Client: The target is an RNA-binding protein from Flavobacteriia, possibly a single domain of it.

Target sequence: MTEALNDFKAQNKLQKGFARVDVETAWKEVMGNGIMTYTTQIKYSGTTLFISLSSSVLREELLYGRTKIMENLNKHLGSDMIEKLVLR

Starting nanobody: EVQLLESGGGEVQPGGSLRLSCAASGFTFIFAEMSWYRQAPGKQREWVSTIVGKGDTDYAESVKGRFTISRDNAKNTLYLQMSSLRAEDTAVYYCATEFYLPSSETGVAQDYWGQGTLVTVKP

Modelled complex:
């Protein structure tokens, strides 16, 4: 019973909800508490991760490494869940 | 290369004061969450205080009201002003940060530690 329920959740709506939570958690775990202090919003929609930052200097620094950041986030997540990273 | 270099430790009488410094390099200091930890002989390392890049601070209960953490972002330096020192404050004090470097091979934020500076409060 429990295994069947978990399989159902993983294959349907709840899987999408768990994926969103996993992606938001991955930002904090990969980037650390310091950068998290400057993160005002984390939004995952479709395969695009939107990150709002309260410092334009930090945003510019992270833009130089955007592709690498996305790769590290997907590595942490165990799959290529993020196809586009938007820093705003 | 991340470097954290503590200084300012020494011997002091009970009730005395010391100011510890930590010179930081190799990362963007202004965005880093910086912390002090301490380790007394025979004990586990314990958290003392943290200051974030925006200046918000937090303290272990055992040091509240006696220790003040601060930072000088222009000098890339972290400070710990210690006052009303007690024998139980005797420890090696460590500067620490958790920081993401884009060039890191691990791909995640990592912990970095200084070598420590000894504070001895004499009886």
């Amino acid at each position: 019973m429990t295994e069947a329920l978990n399989d159902f959740k993983a294959q349907n709506k709840l899987q999408k909800g768990f994926a969103r939570v996993d992606v938001e958690t991955a930002w904090k775990e990969v980037m650390g508490n310091g950068i998290m202090t400057y993160t005002t919003q984390i939004k995952y929609s479709g395969t695009t991760l939107f990150i709002s930052l309260s410092s334009s200097v930090l945003r510019e620094e992270l833009l130089y490494g955007r592709t690498k950041i996305m790769e590290n986030l997907n590595k942490h997540l165990g799959s290529d869940m993020i196809e586009k990273l938007v820093l705003r | 290369e991340v470097q954290l270099l503590e200084s300012g430790g020494g011997e002091v009488q009970p009730g005395g004061s010391l100011r510890l410094s930590c010179a930081a390099s190799g990362f963007t200091f202004i965005f880093a969450e910086m912390s002090w930890y301490r380790q007394a002989p025979g004990k586990q390392r314990e958290w003392v205080s943290t200051i974030v890049g925006k200046g918000d601070t937090d303290y272990a209960e055992s040091v509240k009201g006696r220790f003040t953490i601060s930072r000088d972002n222009a000098k890339n330096t972290l400070y710990l002003q210690m006052s009303s020192l007690r024998a139980e404050d005797t420890a090696v004090y460590y500067c620490a940060t958790e920081f993401y470097l884009p060039s890191s091979e691990t791909g995640v934020a990592q912990d970095y530690w200084g070598q420590g500076t000894l504070v001895t409060v004499k009886p």

Consultant: Every structure and outcome here comes from computational prediction rather than laboratory measurement.

Client: The first round pairs D56->R in the binder's CDR2 with P102->F in CDR3. What happens?

Consultant: Predicted binding stays about the same, so the parent remains. F102 settles against target L62, G65 and I69, where proline only grazed K68, and R56 brushes target T37. Binder E33 gains packing against target N33, but binder K54 loses two hydrogen bonds, so gains and losses may cancel.

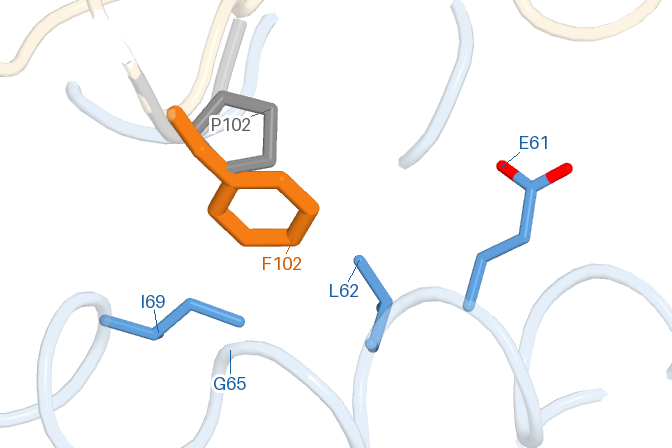
P102->F, with the old side chain gray, the new one orange, and target E61, L62, G65 and I69 blue. The close-ups each come from a single predicted structure, whose polar contacts are dashed; only those that persist from model to model count as bonds in the text.

Client: What about Y100->N in CDR3?

Consultant: That is expected to be a weaker binder. The tyrosine lies against target V30, M31 and I69 and hydrogen-bonds to N72. The variant has no reliable pose, but asparagine is probably too small and polar to cover that hydrophobic patch.

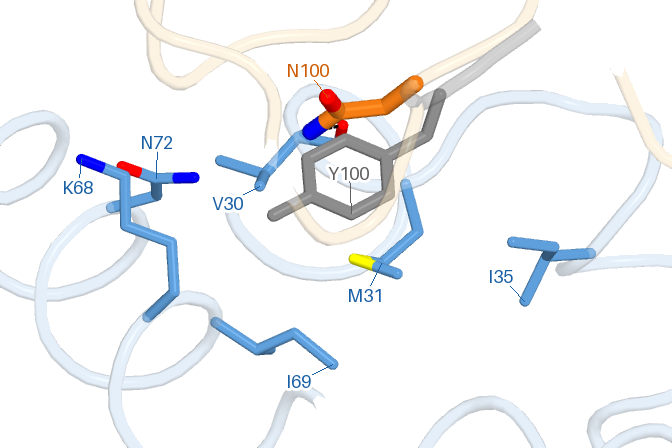
Y100->N among target V30, M31, I69 and N72.

Client: And K54->R in CDR2?

Consultant: It ties with the parent in silico and is not kept. Like lysine, arginine rests on target Y38 and hydrogen-bonds to target S54. The bond to the backbone of target T37 disappears, suggesting that it is dispensable.

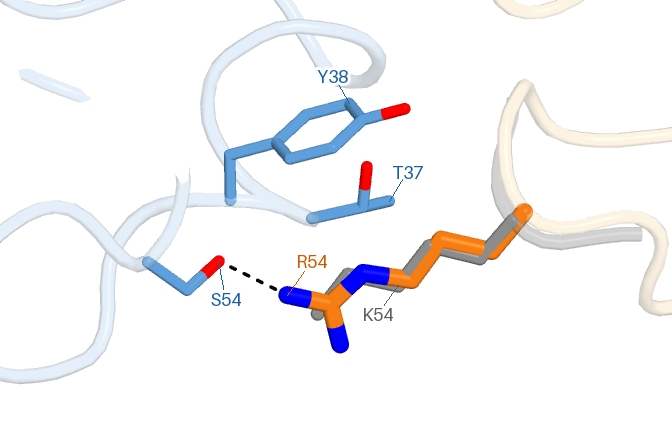
K54->R beside target T37, Y38 and S54.

Client: How does E98->D in CDR3 fare?

Consultant: It underperforms in silico. The glutamate hydrogen-bonds to the backbone of target N33. Aspartate keeps the charge but is one carbon shorter, so it may miss a bond this parent relies on, though there is no trustworthy pose to confirm that.

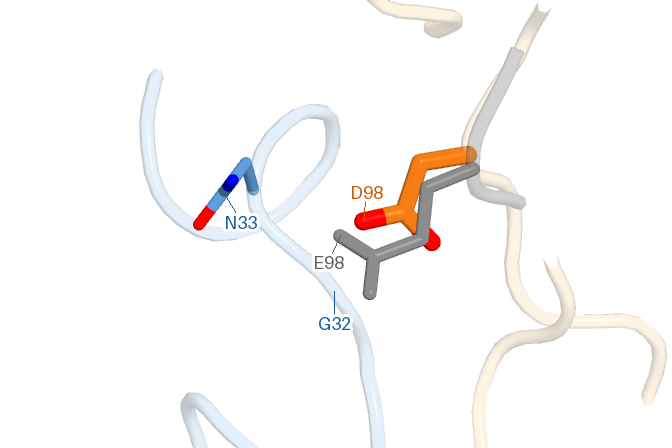
E98->D laid onto the parent's pose, near target G32 and N33.

Client: What does I30->R do in CDR1?

Consultant: Expected binding is essentially unchanged, and isoleucine stays. This position hydrogen-bonds to target Y38 through its backbone, which arginine preserves. The longer side chain also reaches target V57, without evident benefit.

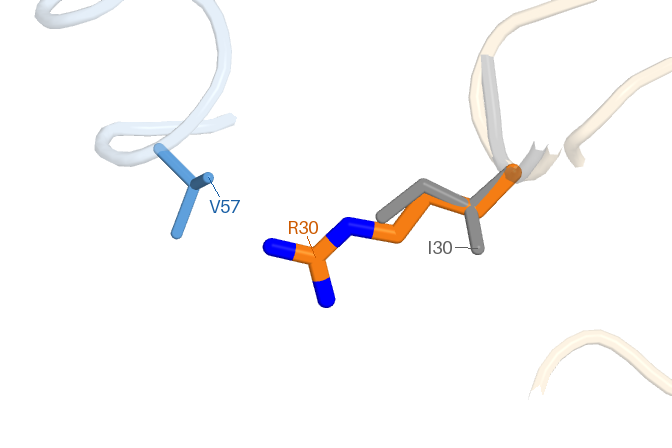
I30->R next to target V57.

Client: And G107->Y in CDR3?

Consultant: The variant is predicted to bind more weakly. Glycine only skims target V30 and N72, and the tyrosine version cannot be placed with confidence. A bulky ring may crowd the interface, or the loop may need glycine's backbone freedom.

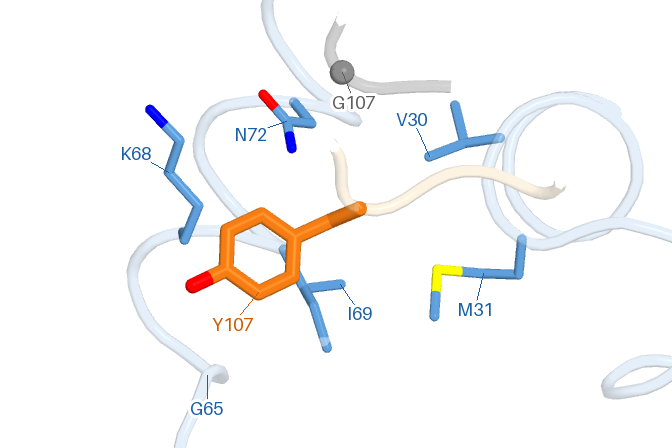
G107->Y laid onto the parent's pose, near target V30, M31, I69 and N72.

Client: What comes of P102->I?

Consultant: It makes no real difference in silico, so proline stays. Isoleucine fits against target G65, K68 and I69, where proline hardly met K68. As with phenylalanine, extra hydrophobic contact here brings no predicted advantage.

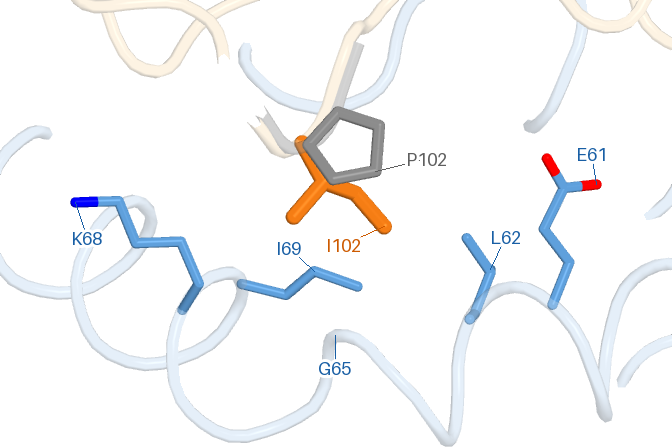
P102->I facing target G65, K68 and I69.

Client: How about V52->L in CDR2?

Consultant: It is predicted to bind about as well as the parent, which stands. Valine sits against target T37, while the larger leucine only grazes it. Binder K54 also loses its hydrogen bond to target S54, apparently at little cost.

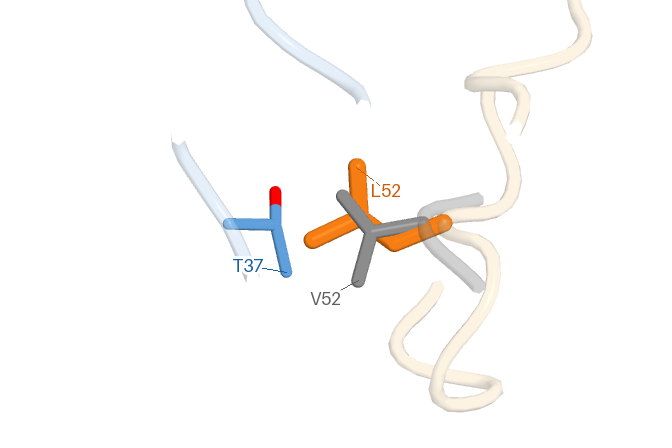
V52->L beside target T37.

Client: This round combines F31->Y in CDR1 with V52->E. What is the result?

Consultant: Weaker binding is predicted. F31 nestles among target Y38, V57 and L58, and V52 meets target T37. Burying a new hydroxyl or a charge could be costly, but with two mutations and no dependable pose, neither can be singled out.

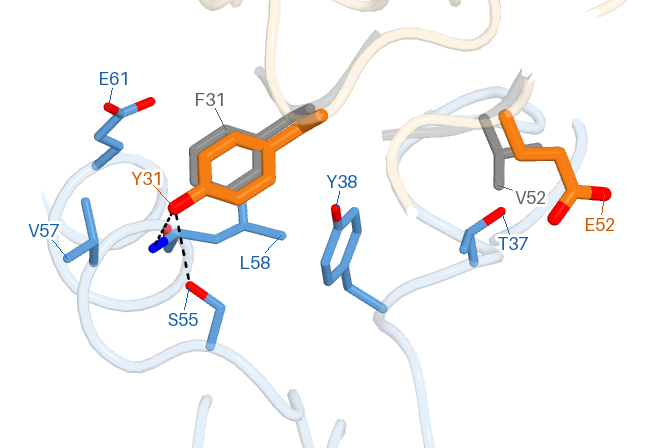
F31->Y and V52->E with target T37, Y38, V57 and L58.

Client: And I30->T together with G107->Y?

Consultant: The pair underperforms in silico. The pose is too uncertain to show whether position 30 keeps its backbone bond to target Y38. G107->Y was unfavorable alone and is the likelier cause, leaving threonine's effect unknown.

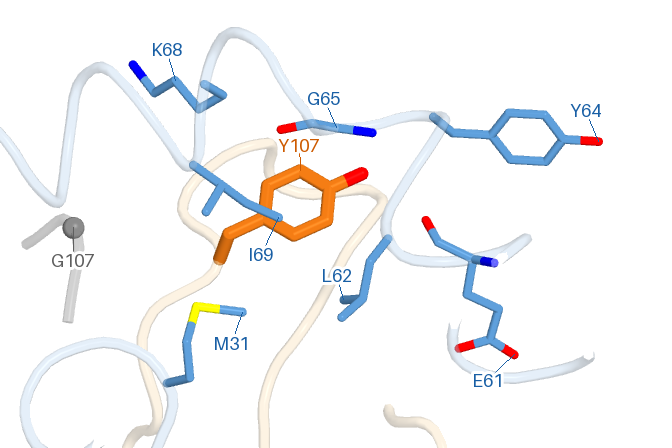
G107->Y laid onto the parent's pose, near target M31, G65, K68 and I69.

Client: What if the mutation is E98->Y?

Consultant: Expect a weaker binder. An aromatic ring replaces the carboxylate that bonds to the backbone of target N33. It plausibly cannot reproduce that geometry, although no reliable pose shows what it does instead.

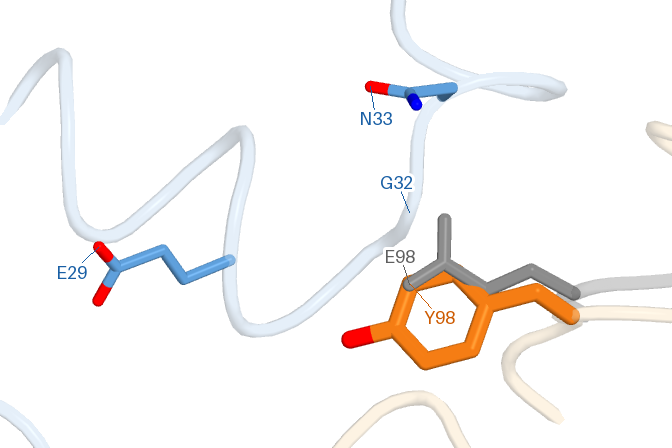
E98->Y near target E29, G32 and N33.

Client: And V52->N?

Consultant: This is predicted to bind far more tightly, and it becomes the parent. Asparagine touches target T37 more lightly than valine did, but neighboring binder G53 gains a backbone hydrogen bond to target Y38, while binder K54 loses its bond to target S54. A small, neutral, polar residue may settle CDR2 into a better shape, a benefit seen neither with leucine nor in the pair containing glutamate.

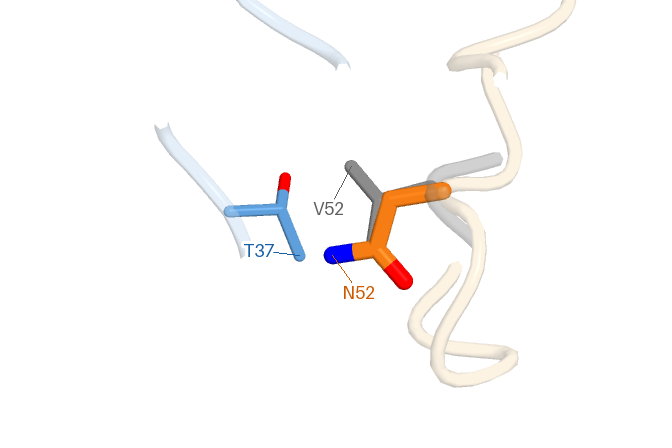
V52->N beside target T37.

Client: What about I30->Q in CDR1 with D111->T in CDR3?

Consultant: Together they outperform the parent in silico, and both carry forward. Q30 only brushes target Y38 and V57, giving up the backbone bond, and position 111 has no lasting target contact before or after. The contacts do not explain the gain, and neither mutation can take the credit alone.

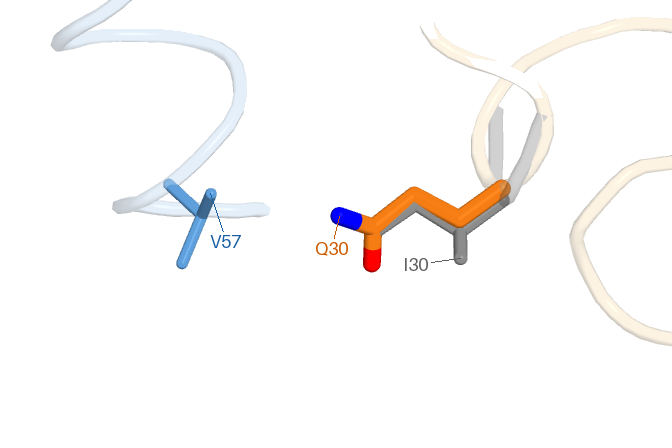
I30->Q next to target V57.

Client: How does F99->V in CDR3 turn out?

Consultant: It is expected to be a stronger binder and is the new parent. Neither residue steadily contacts the target, so the effect is presumably indirect. A smaller, branched side chain might help position its binder neighbors E98 and Y100.

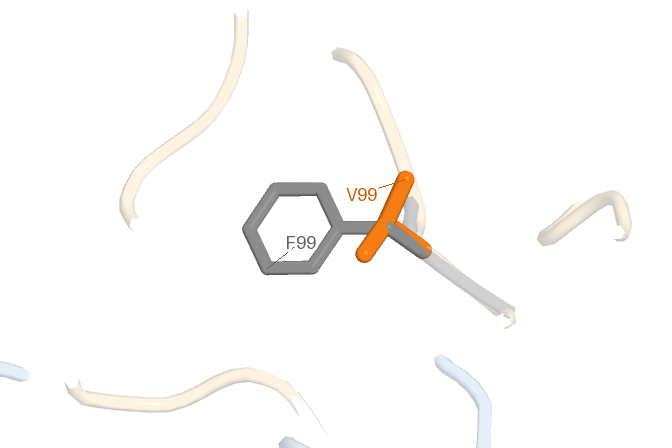
F99->V, with no target residue close enough to draw.

Client: And F31->M with E98->S?

Consultant: That combination is predicted to bind more weakly and is dropped. Methionine keeps the ring's contacts with target Y38 and L58 but misses V57, and serine loses the bond to the backbone of target N33. Either loss, or both, could be responsible.

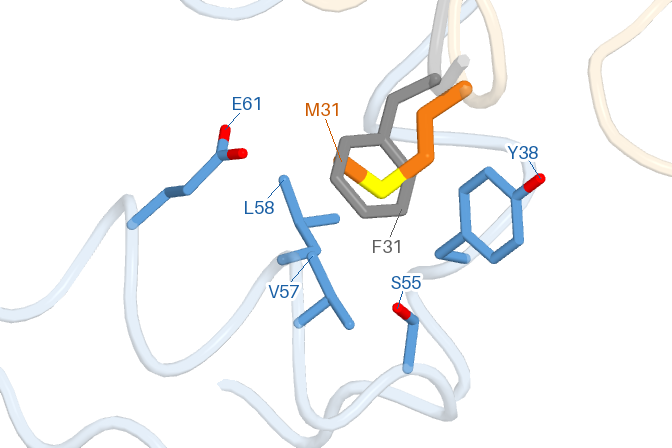
F31->M among target Y38, V57 and L58.

Client: What does E98->D do on the current parent?

Consultant: This time it comes out level in silico, and glutamate stays. Aspartate merely skims target G32 and N33, without the backbone bond. Since the same mutation was unfavorable earlier, the intervening changes may have made the interface less dependent on that bond.

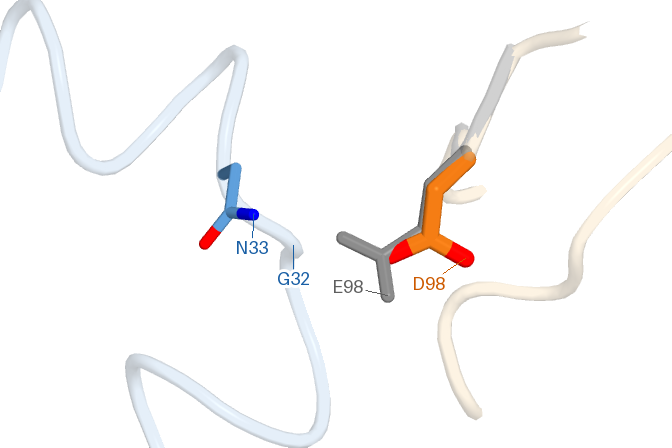
E98->D near target G32 and N33.

Client: How about K54->L in CDR2 with V108->K in CDR3?

Consultant: Predicted binding hardly moves, and neither is kept. Leucine lies against target T37 and Y38 just as lysine does, and K108 meets target V30 as valine does. Both sites may mainly need a stretch of hydrocarbon, which lysine's long stem also supplies.

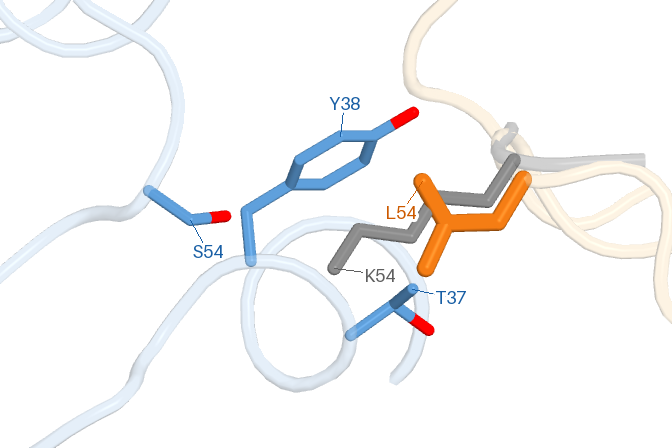
K54->L beside target T37, Y38 and S54.

Client: And G53->I in CDR2?

Consultant: It underperforms in silico by a wide margin. Isoleucine presses against target T37 and Y38, but glycine's backbone bond to Y38 is gone, as is the packing of binder K54 on that ring. A new contact between binder F31 and target E61 does not compensate. The branched side chain probably disrupts the loop's close fit.

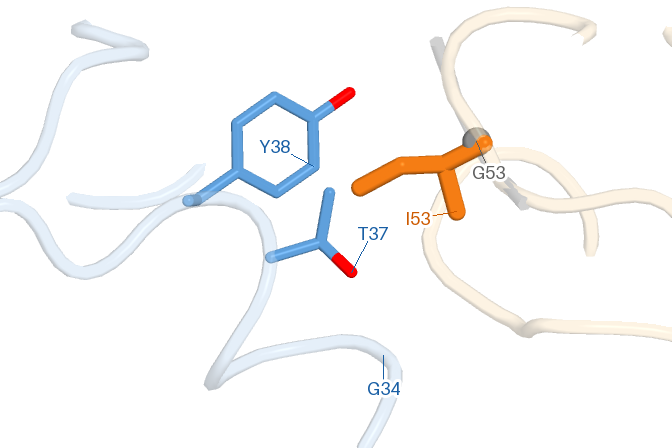
G53->I against target G34, T37 and Y38.

Client: Which design is best overall?

Consultant: The one carrying I30->Q, V52->N, F99->V and D111->T. It is predicted to bind far more tightly than the start, with a confidently modelled interface.

Its sequence: EVQLLESGGGEVQPGGSLRLSCAASGFTFQFAEMSWYRQAPGKQREWVSTINGKGDTDYAESVKGRFTISRDNAKNTLYLQMSSLRAEDTAVYYCATEVYLPSSETGVAQTYWGQGTLVTVKP

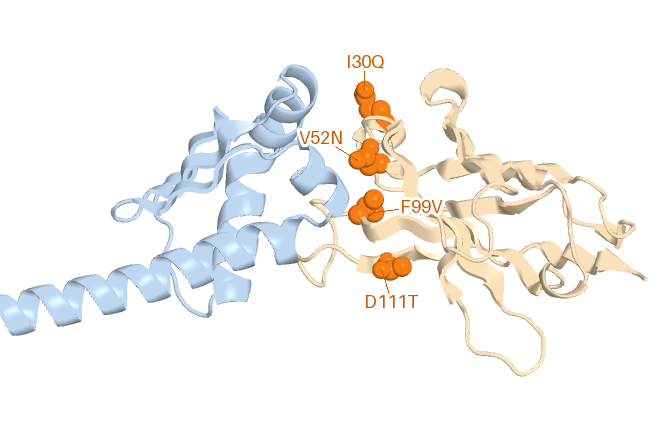
The whole final complex, with the target pale blue, the binder pale orange, and side chains that differ from the start as orange spheres.

Client: So what does this target want from a binder?

Consultant: The predictions favor aromatic residues on two largely hydrophobic patches. Binder Y100 covers target V30, M31 and I69 and bonds to N72. Binder F31 covers target Y38, V57 and L58, though it was only ever changed alongside another position.

In CDR2, they favor asparagine at 52 and glycine at 53, whose backbone bonds to target Y38. Glutamate is the safest choice at binder 98, reaching the backbone of target N33, with aspartate tolerated only in the later parent. Binder T28, E33 and A109 add hydrogen bonds to target E61, N33 and V30 respectively, but were never varied.

Valine at binder 99 and the Q30 and T111 pair are favored for reasons the contacts leave open. Binder positions 54, 102 and 108 appear tolerant of side chains that offer some hydrocarbon. The predictions argue against bulk at binder G53 or G107, a small polar residue at 100, and a ring at 98, and they give little reason to add contacts for their own sake.